Researcher: The binder covers a long, helical face of the flagellar export chaperone FlgN, where hydrophobic patches lie among polar and charged side chains.

The target sequence is MAEQEQKNVQLAKLLNQQKLRLQQMLSLLGEELEAIKVRNGELLVQLIEKKELQLEAIRNADSAFNNDASIDVINHTPELKDLQREINELLEQCQTQNEVCYLAATQNQVAVEQVKNLLIGGSKNTTYNEKGLKSSSGSLSRGLKA

The starting binder is DEEELEEQAAMFGELLARRAAMPGASFPERMRFFLEEIELYQKFMKLMFGSDDFSFSDEELLEIIEAALKKKKQ

Predicted complex (target, then binder):
């Protein structure tokens, strides 16, 4: 009795702490999207590092309740199951925001590639162009000049 | 490295598709997919933004791209 009640209290504490970590991750993902939109590369590097630390904290905390015994207790304890549901909602929110960040970041990459192709083509004058793709990439990537 | 970036993007696309196809995943499965997805995204972002390619003014670069696309009329 007392042992099971103490386990429920410990799991509730762990799940609440994980919920807070996920709320912080969601906030970081919001900041990341803004940094992507304005193309602030220095801020993006800082946010990537902060996200790495937060992700590690979330991963380490998951190991404390990602086992058969703890999951069984969570599934049979209504208060813990409510916390699990809240965490699932935060996971979904984070994944949705992360997808938006990924799509925004890929738009930036395409823009950079298009400018690089225009600059290389303008200096090389690659006329129609499928043929010049190889020589422009080769000359740019070598770095040593003959 | 462009070849590595393409491989990471393909893996990320597969993870997104699997997430969309797994309604009702268990709590451990949802956490695992979340961790894997964010970790792969972190690798992708480090590859994309770890170079000096973002040293240019993006507004100027976008204006150049838009001008080039507009010149390429139908």
């Amino acid at each position: 009795m007392a042992e099971q009640e103490q386990k429920n209290v410990q799991l509730a504490k762990l799940l609440n702490q994980q919920k807070l970590r996920l709320q912080q991750m969601l906030s970081l993902l919001g900041e990341e999207l803004e940094a992507i939109k304005v193309r602030n590369g220095e801020l993006l590097v800082q946010l990537i590092e902060k996200k790495e630390l937060q992700l590690e904290a979330i991963r380490n905390a998951d190991s404390a309740f990602n086992n058969d015994a703890s999951i069984d207790v969570i599934n049979h304890t209504p208060e813990l199951k409510d916390l699990q549901r809240e965490i699932n909602e935060l996971l979904e929110q984070c994944q949705t925001q992360n997808e938006v960040c990924y799509l925004a970041a890929t738009q930036n990459q395409v823009a950079v590639e298009q400018v690089k192709n225009l600059l290389i083509g303008g200096s090389k004058n690659t006329t129609y162009n499928e043929k010049g793709l190889k020589s422009s990439s080769g000359s740019l990537s070598r770095g040593l000049k003959a | 490295d462009e070849e590595e970036l393409e491989e990471q993007a393909a893996m990320f696309g597969e993870l997104l598709a699997r997430r969309a196809a797994m309604p009702g995943a268990s709590f451990p499965e949802r956490m695992r997919f979340f961790l894997e997805e964010i970790e792969l995204y972190q690798k992708f972002m480090k590859l994309m933004f770890g170079s000096d390619d973002f040293s240019f003014s993006d507004e100027e670069l976008l204006e150049i791209i838009e001008a080039a696309l507009k010149k390429k009329k139908q």

How should I read the trials?

Modeller: All structures and mutation effects here are inferred by computation, not measured. Each trial mutates the binder and is compared with the parent sequence, the best design up to then. The residues it touches belong to the target.

Researcher: Trial 1 changes F to M at position 27, L to I at 35, Y to N at 41 and S to E at 51. F27 lies against target F65 and I87, L35 against L55, I58 and R59, and Y41 against E32, N98, C101 and Y102. S51 has no steady partner. What happens?

Modeller: The modelled interface improves, and this becomes the parent sequence. M27 keeps the same neighbours, I35 gives up target I58, and N41 hydrogen-bonds to E32 and N98. A small amide may suit that polar spot, though no mutation is tested alone.

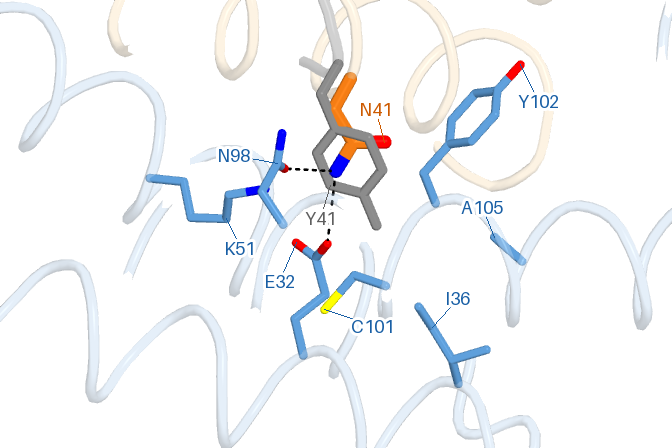
Y to N at position 41 near target E32, N98 and Y102, with the old side chain gray, the new orange and target residues blue. The close-ups each come from a single predicted structure, whose polar contacts are dashed; some don't hold up in repeat predictions, and the text doesn't count them.

Researcher: Trial 2 changes E to K at position 6, E to Y at 39, F to L at 54 and A to Q at 68. E39 forms a salt bridge with target R59, F54 and A68 only graze the target, and E6 is free.

Modeller: This is predicted to destabilize the complex. Y39 merely brushes target L55, and the other new residues find no partner. Losing the charge pair is a plausible cause.

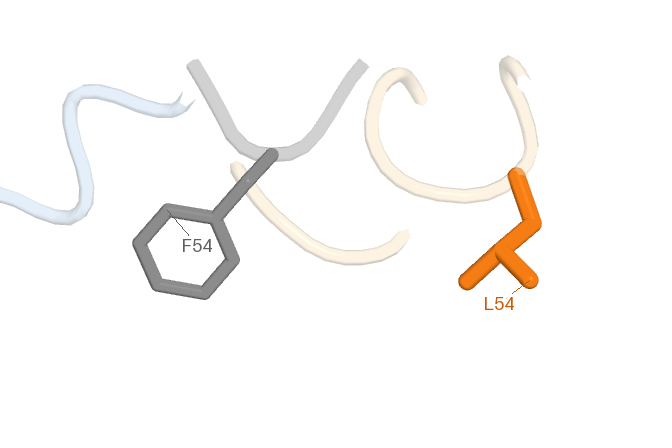
F to L at position 54, with the old binder overlaid on the new pose and no target residue close enough to draw.

Researcher: Trial 3 changes L to I at position 16, F to T at 34, I to M at 38 and M to L at 45. L16 touches target E99, and F34 fills a pocket including L22, M25, I58 and L91. I38 meets L29 and L55, while M45 meets I36 and I48.

Modeller: The modelled interface deteriorates. T34 hydrogen-bonds to target Q95 but leaves much of the pocket, and L45 loses I36. Threonine is probably too small and polar to replace the ring.

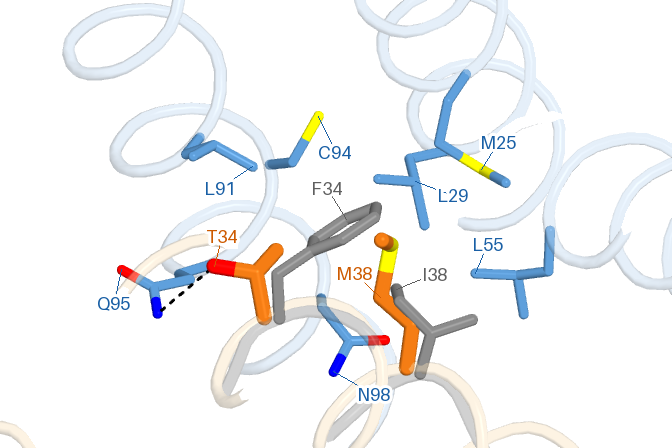
F to T at position 34 and I to M at 38, near target M25, L55, L91 and Q95.

Researcher: Trial 4 changes P to Y at position 28, E to L at 39, A to M at 68 and K to Q at 71. P28 touches target N66 and I71, E39 pairs with R59, A68 skims L119, and K71 is free.

Modeller: A large destabilization of the complex is predicted. Y28 adds target F65 and L39 rests on L55, but the salt bridge is gone again. Hydrophobic contact seems a poor substitute, although the bulky tyrosine could also contribute.

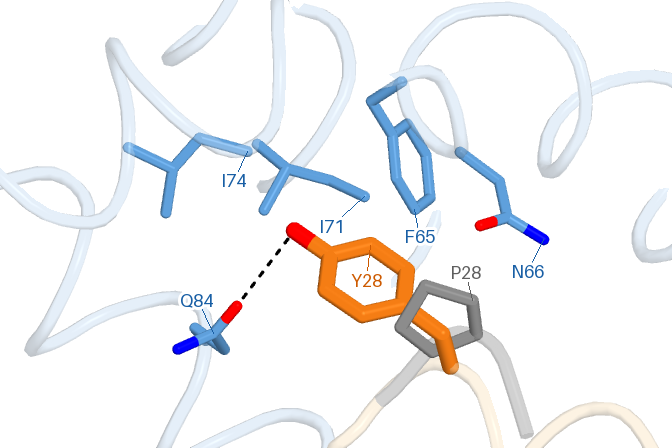
P to Y at position 28, beside target F65, N66 and I71.

Researcher: Trial 5 changes M to I at position 31 and K to M at 46. M31 touches target Q18, D62 and L91. K46 lies along I48 and pairs with E52.

Modeller: The modelled interface deteriorates sharply. I31 trades target Q18 for F65, M46 loses the salt bridge, and binder F34 slips off I58. Branched isoleucine may fit less well than flexible methionine, but either mutation could be responsible.

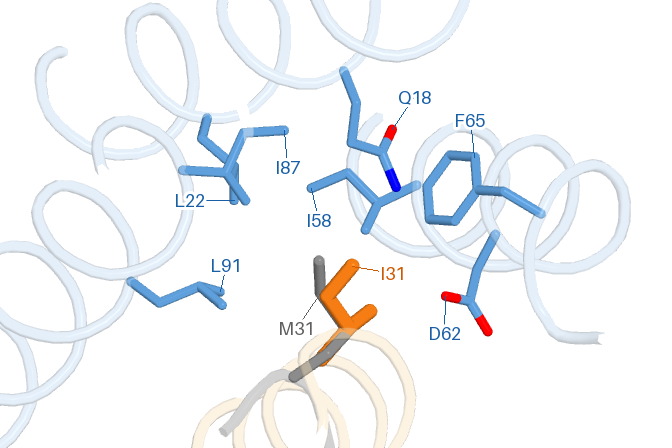
M to I at position 31, among target Q18, D62, F65 and L91.

Researcher: Trial 6 changes F to Y at position 12 and P to K at 28. F12 rests against target E99 and Y102, and P28 against N66 and I71.

Modeller: The pair is predicted to stabilize the complex, so both carry forward. Y12 keeps the same partners, while binder M27 and K28 gain backbone hydrogen bonds to target N66. Replacing proline frees a backbone NH, which may help the helix settle there.

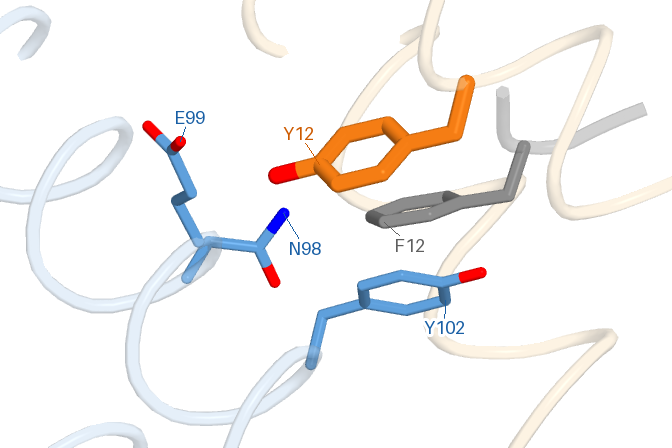
F to Y at position 12, near target N98, E99 and Y102.

Researcher: Trial 7 changes I to M at position 38, K to R at 46, I to K at 65 and E to F at 66. I38 contacts target L29, L55 and N98, K46 pairs with E52, I65 grazes V115 and L119, and E66 is free.

Modeller: Here the modelled interface deteriorates. M38 and R46 preserve their contacts and K65 loses touch, while binder F34 leaves target M25. Methionine at 38 may disturb the neighbouring pocket, though the contacts give no clear explanation.

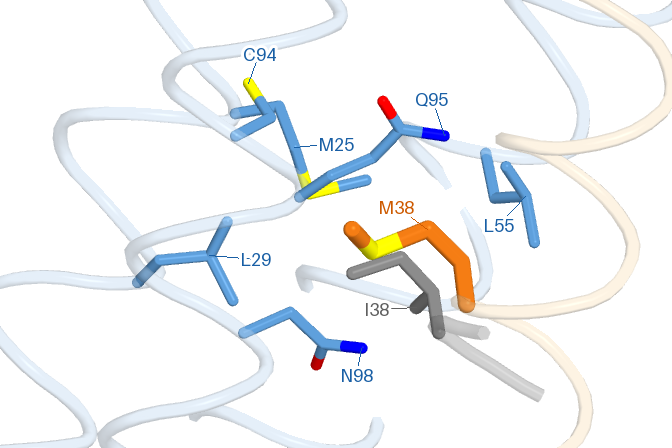
I to M at position 38, among target L29, L55, C94 and N98.

Researcher: Trial 8 changes K to Y at position 46 and M to L at 48. K46 contacts target I48 and E52, and binder M48 touches Q109.

Modeller: The modelled interface is essentially unchanged, and the parent sequence stays. Y46 loses the salt bridge, and L48 moves onto target A105. Either that bridge matters little or the leucine compensates.

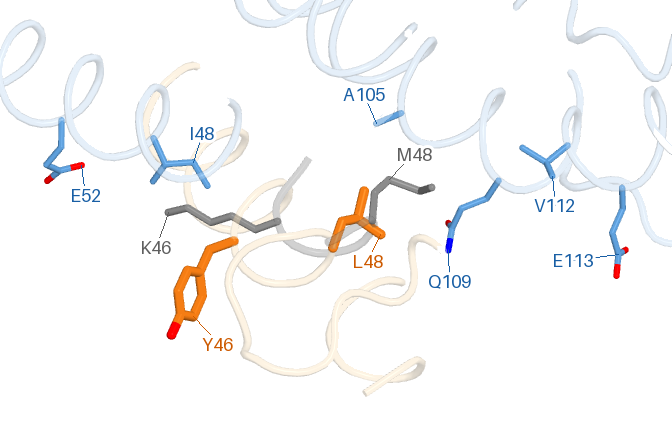
M to L at position 48 and K to Y at 46, near target I48, E52, A105 and Q109.

Researcher: Trial 9 changes R to E at position 30, F to L at 34, I to A at 35 and N to K at 41. R30 touches target N88, F34 fills its pocket, I35 meets R59, and N41 bonds to E32 and N98.

Modeller: These mutations are predicted to destabilize the complex greatly. L34 loses target L22, M25, L55 and I58. K41 pairs with E32 but sits near the like charge of K51. An underfilled pocket and repulsion probably both contribute.

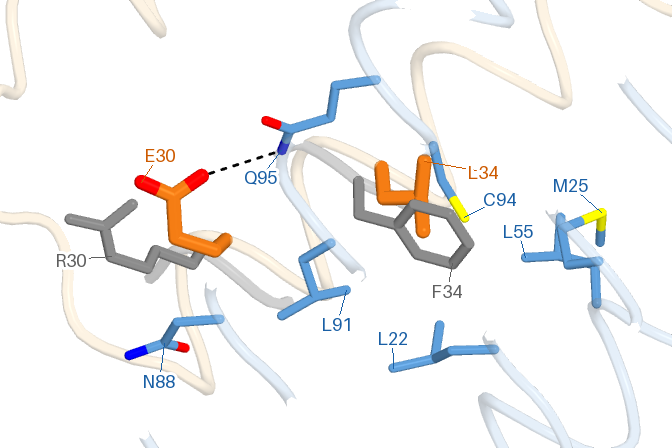
F to L at position 34 and R to E at 30, near target L22, M25, N88 and L91.

Researcher: Trial 10 changes Y to K at position 12 and K to H at 46. Y12 lies against target E99 and Y102, and K46 pairs with E52.

Modeller: The prediction is a less stable complex. K12 retains only target Y102, and H46 makes no salt bridge. Since trial 8 tolerates losing that bridge, the missing ring is the likelier cause.

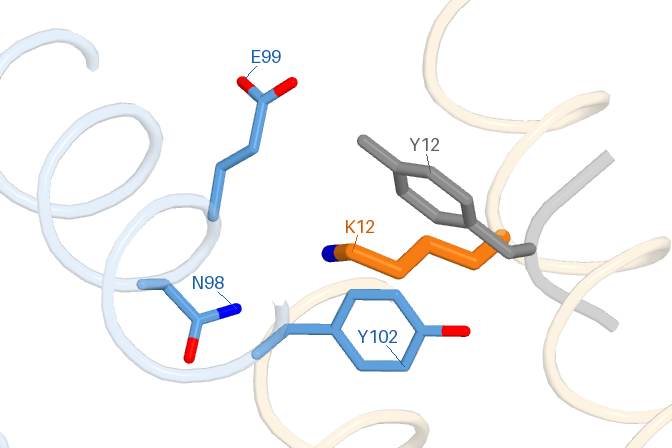
Y to K at position 12 near target E99 and Y102, with the old binder overlaid on the new pose.

Researcher: Trial 11 changes M to L at position 27, Q to S at 42, F to Y at 44 and A to L at 68. M27 spans target F65 to N88, and Q42 hydrogen-bonds to I48, K51 and E52. F44 covers Y102, A105 and T106, and A68 touches L119.

Modeller: The modelled interface deteriorates. L27 loses target N88, S42 bonds only to K51, and Y44 keeps just Y102. Several modest losses probably add up.

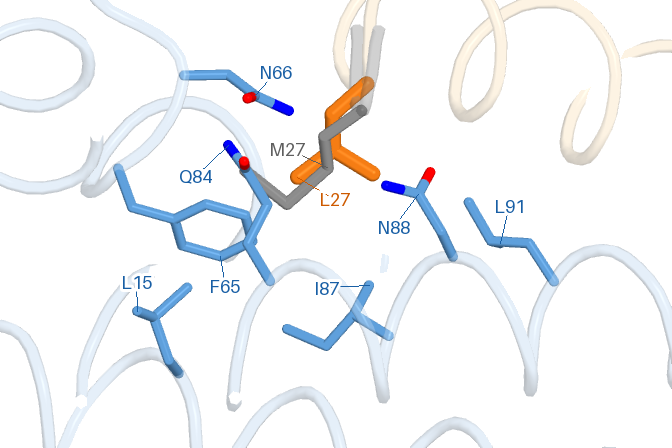
M to L at position 27, among target F65, N66, I87 and N88.

Researcher: Trial 12 changes R to Q at position 30, E to S at 37, G to E at 50 and L to T at 62. R30 touches target N88, E37 meets Q95 and N98, and the others have no steady partner.

Modeller: This set is predicted to destabilize the complex. Q30 and S37 keep their partners, so local contacts explain little. The binder shifts and its N41 and Q42 lose hydrogen bonds, suggesting an indirect effect.

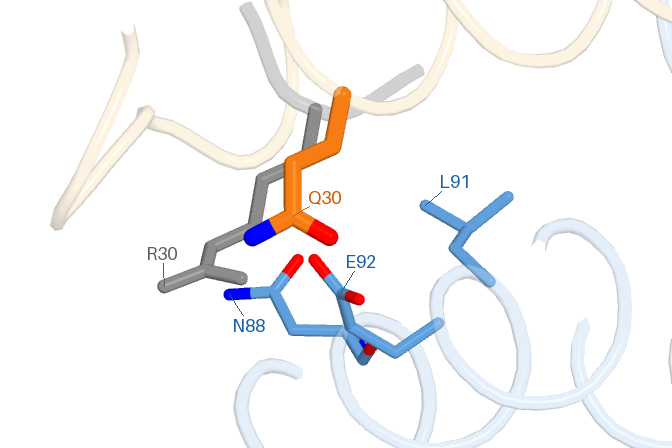
R to Q at position 30, near target N88, L91 and E92.

Researcher: Trial 13 changes Y to P at position 12, R to Q at 19, M to H at 27 and L to I at 62. Y12 touches target E99 and Y102, R19 touches Q95, M27 sits against F65 and I87, and L62 is free.

Modeller: Again the modelled interface deteriorates. P12 and Q19 lose contact, while H27 abandons target F65 and I87 for hydrogen bonds to D62 and N88. Proline may distort the first helix, and histidine probably suits the hydrophobic patch poorly.

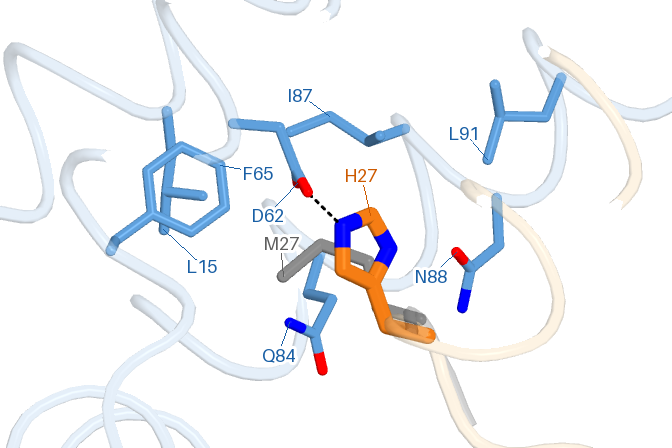
M to H at position 27, near target D62, F65, I87 and N88.

Researcher: Trial 14 changes Q to E at position 42 and F to L at 56. Q42 bonds to target I48, K51 and E52, and F56 has no steady partner.

Modeller: Predicted stability is about the same, so neither is kept. E42 loses those bonds and approaches negatively charged target E52, and the binder's backbone bonds to N66 disappear. The contacts don't explain this tolerance.

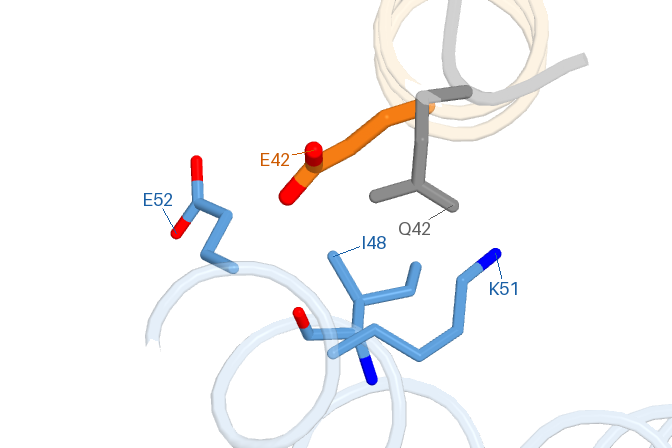
Q to E at position 42, beside target I48, K51 and E52.

Researcher: Trial 15 changes Y to V at position 12, R to H at 19, M to H at 31 and Q to E at 42. Y12, R19 and Q42 have the contacts just described, and M31 touches target I58, D62 and L91.

Modeller: The modelled interface deteriorates severely. V12 loses target E99, H19 scarcely reaches Q95, and H31 gives up I58 while bonding to Q18 and N66. Trial 14 tolerates E42, so the other mutations probably matter more.

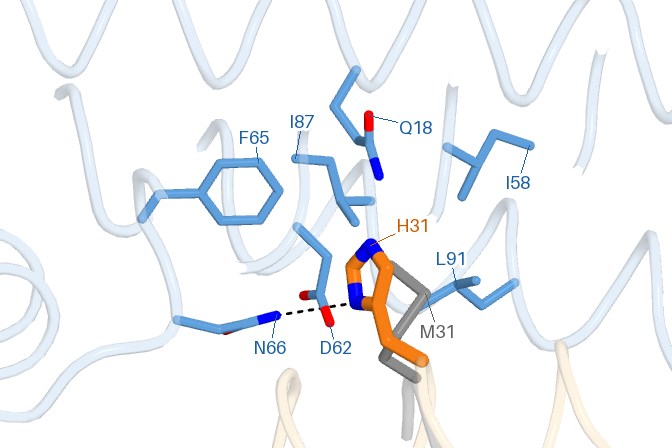
M to H at position 31, among target Q18, I58, D62 and N66.

Researcher: Trial 16 changes M to F at position 27, F to M at 34, F to Y at 44 and D to E at 52. M27 contacts target F65, N66 and I87, F34 fills its pocket, F44 covers Y102, A105 and T106, and D52 is free.

Modeller: The complex is predicted to be far less stable. F27 loses target N66, Y44 loses A105, and M34 reaches only L91, C94 and Q95. Like threonine and leucine, methionine seems unable to span the pocket.

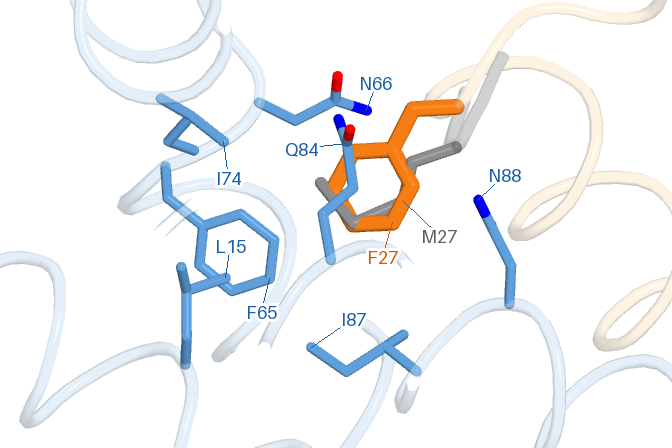
M to F at position 27, near target F65, N66, I87 and N88.

Researcher: Trial 17 changes Y to V at position 12, M to L at 27, F to T at 33 and M to W at 45. Y12 meets target E99 and Y102, M27 spans F65 to N88, F33 grazes Q95, and M45 touches I48.

Modeller: There is a large deterioration in the modelled interface. W45 adds contacts from target E32 to A105, but V12 moves to L103 and L27 loses I87 and N88. Tryptophan's bulk may push the binder out of place.

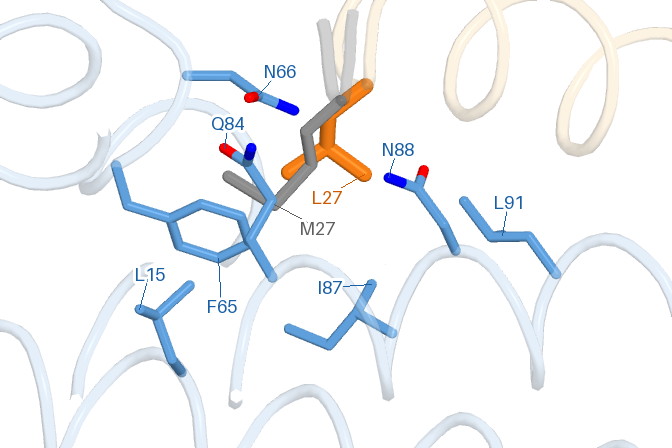
M to L at position 27, near target F65, Q84, I87 and N88.

Researcher: Trial 18 changes G to E at position 13, M to L at 48, E to K at 60 and A to R at 67. M48 touches target Q109, and the others have no steady partner.

Modeller: This is predicted to stabilize the complex, and all are kept. E13 hydrogen-bonds to target Y102, L48 touches both A105 and Q109, and K60 and R67 stay free. Trial 8 includes L48 without a gain, so E13 is a plausible contributor, perhaps also because glutamate favors a helix more than glycine does.

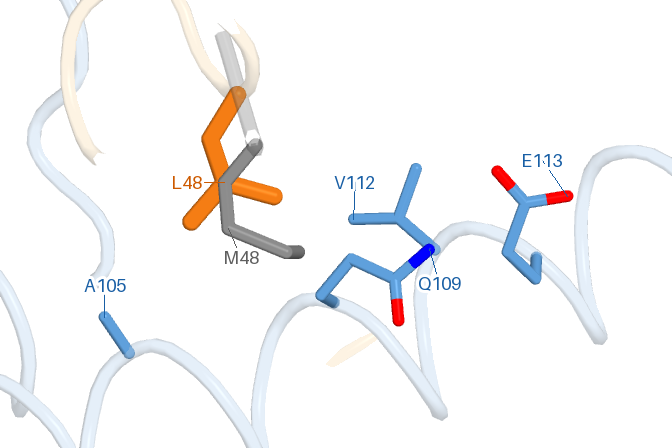
M to L at position 48, beside target A105, Q109 and V112.

Researcher: Which design comes out best overall?

Modeller: The one combining trials 1, 6 and 18. Its interface is confidently modelled and predicted to be far better than the starting one.

The final binder is DEEELEEQAAMYEELLARRAAMPGASMKERMRFFIEEIELNQKFMKLLFGEDDFSFSDEKLLEIIERALKKKKQ

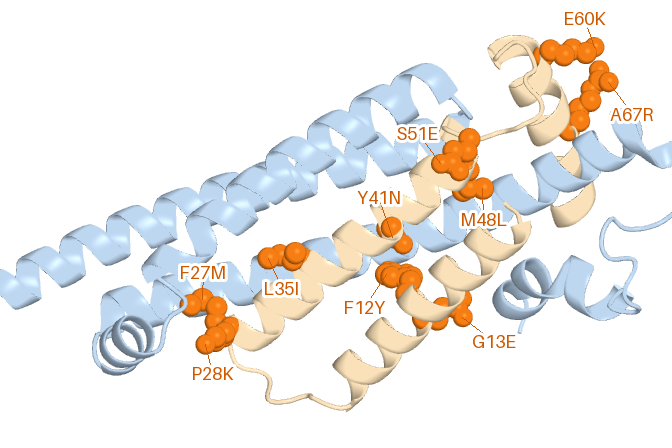
The whole final complex, with the target pale blue, the binder pale orange and side chains that differ from the start as orange spheres.

Researcher: What does this target want from a binder?

Modeller: The predictions favor a central helix with phenylalanine at 34 filling the hydrophobic pocket, flanked by methionines at 27 and 31 and isoleucine at 38. Further along, they favor F44, M45 and L48 for nonpolar contact. Among polar residues, they favor an acid at 39 facing target R59, a small amide at 41 facing N98, and lysine over proline at 28 beside N66. On the first helix, they favor Y12 and E13 against target Y102.

Positions 42 and 46 appear more forgiving. Because mutations come in groups, each preference is an inference, but the predictions argue against shrinking 34, removing the ring at 12, losing the charge at 39, or trading hydrophobic contact at 27 and 31 for hydrogen bonds.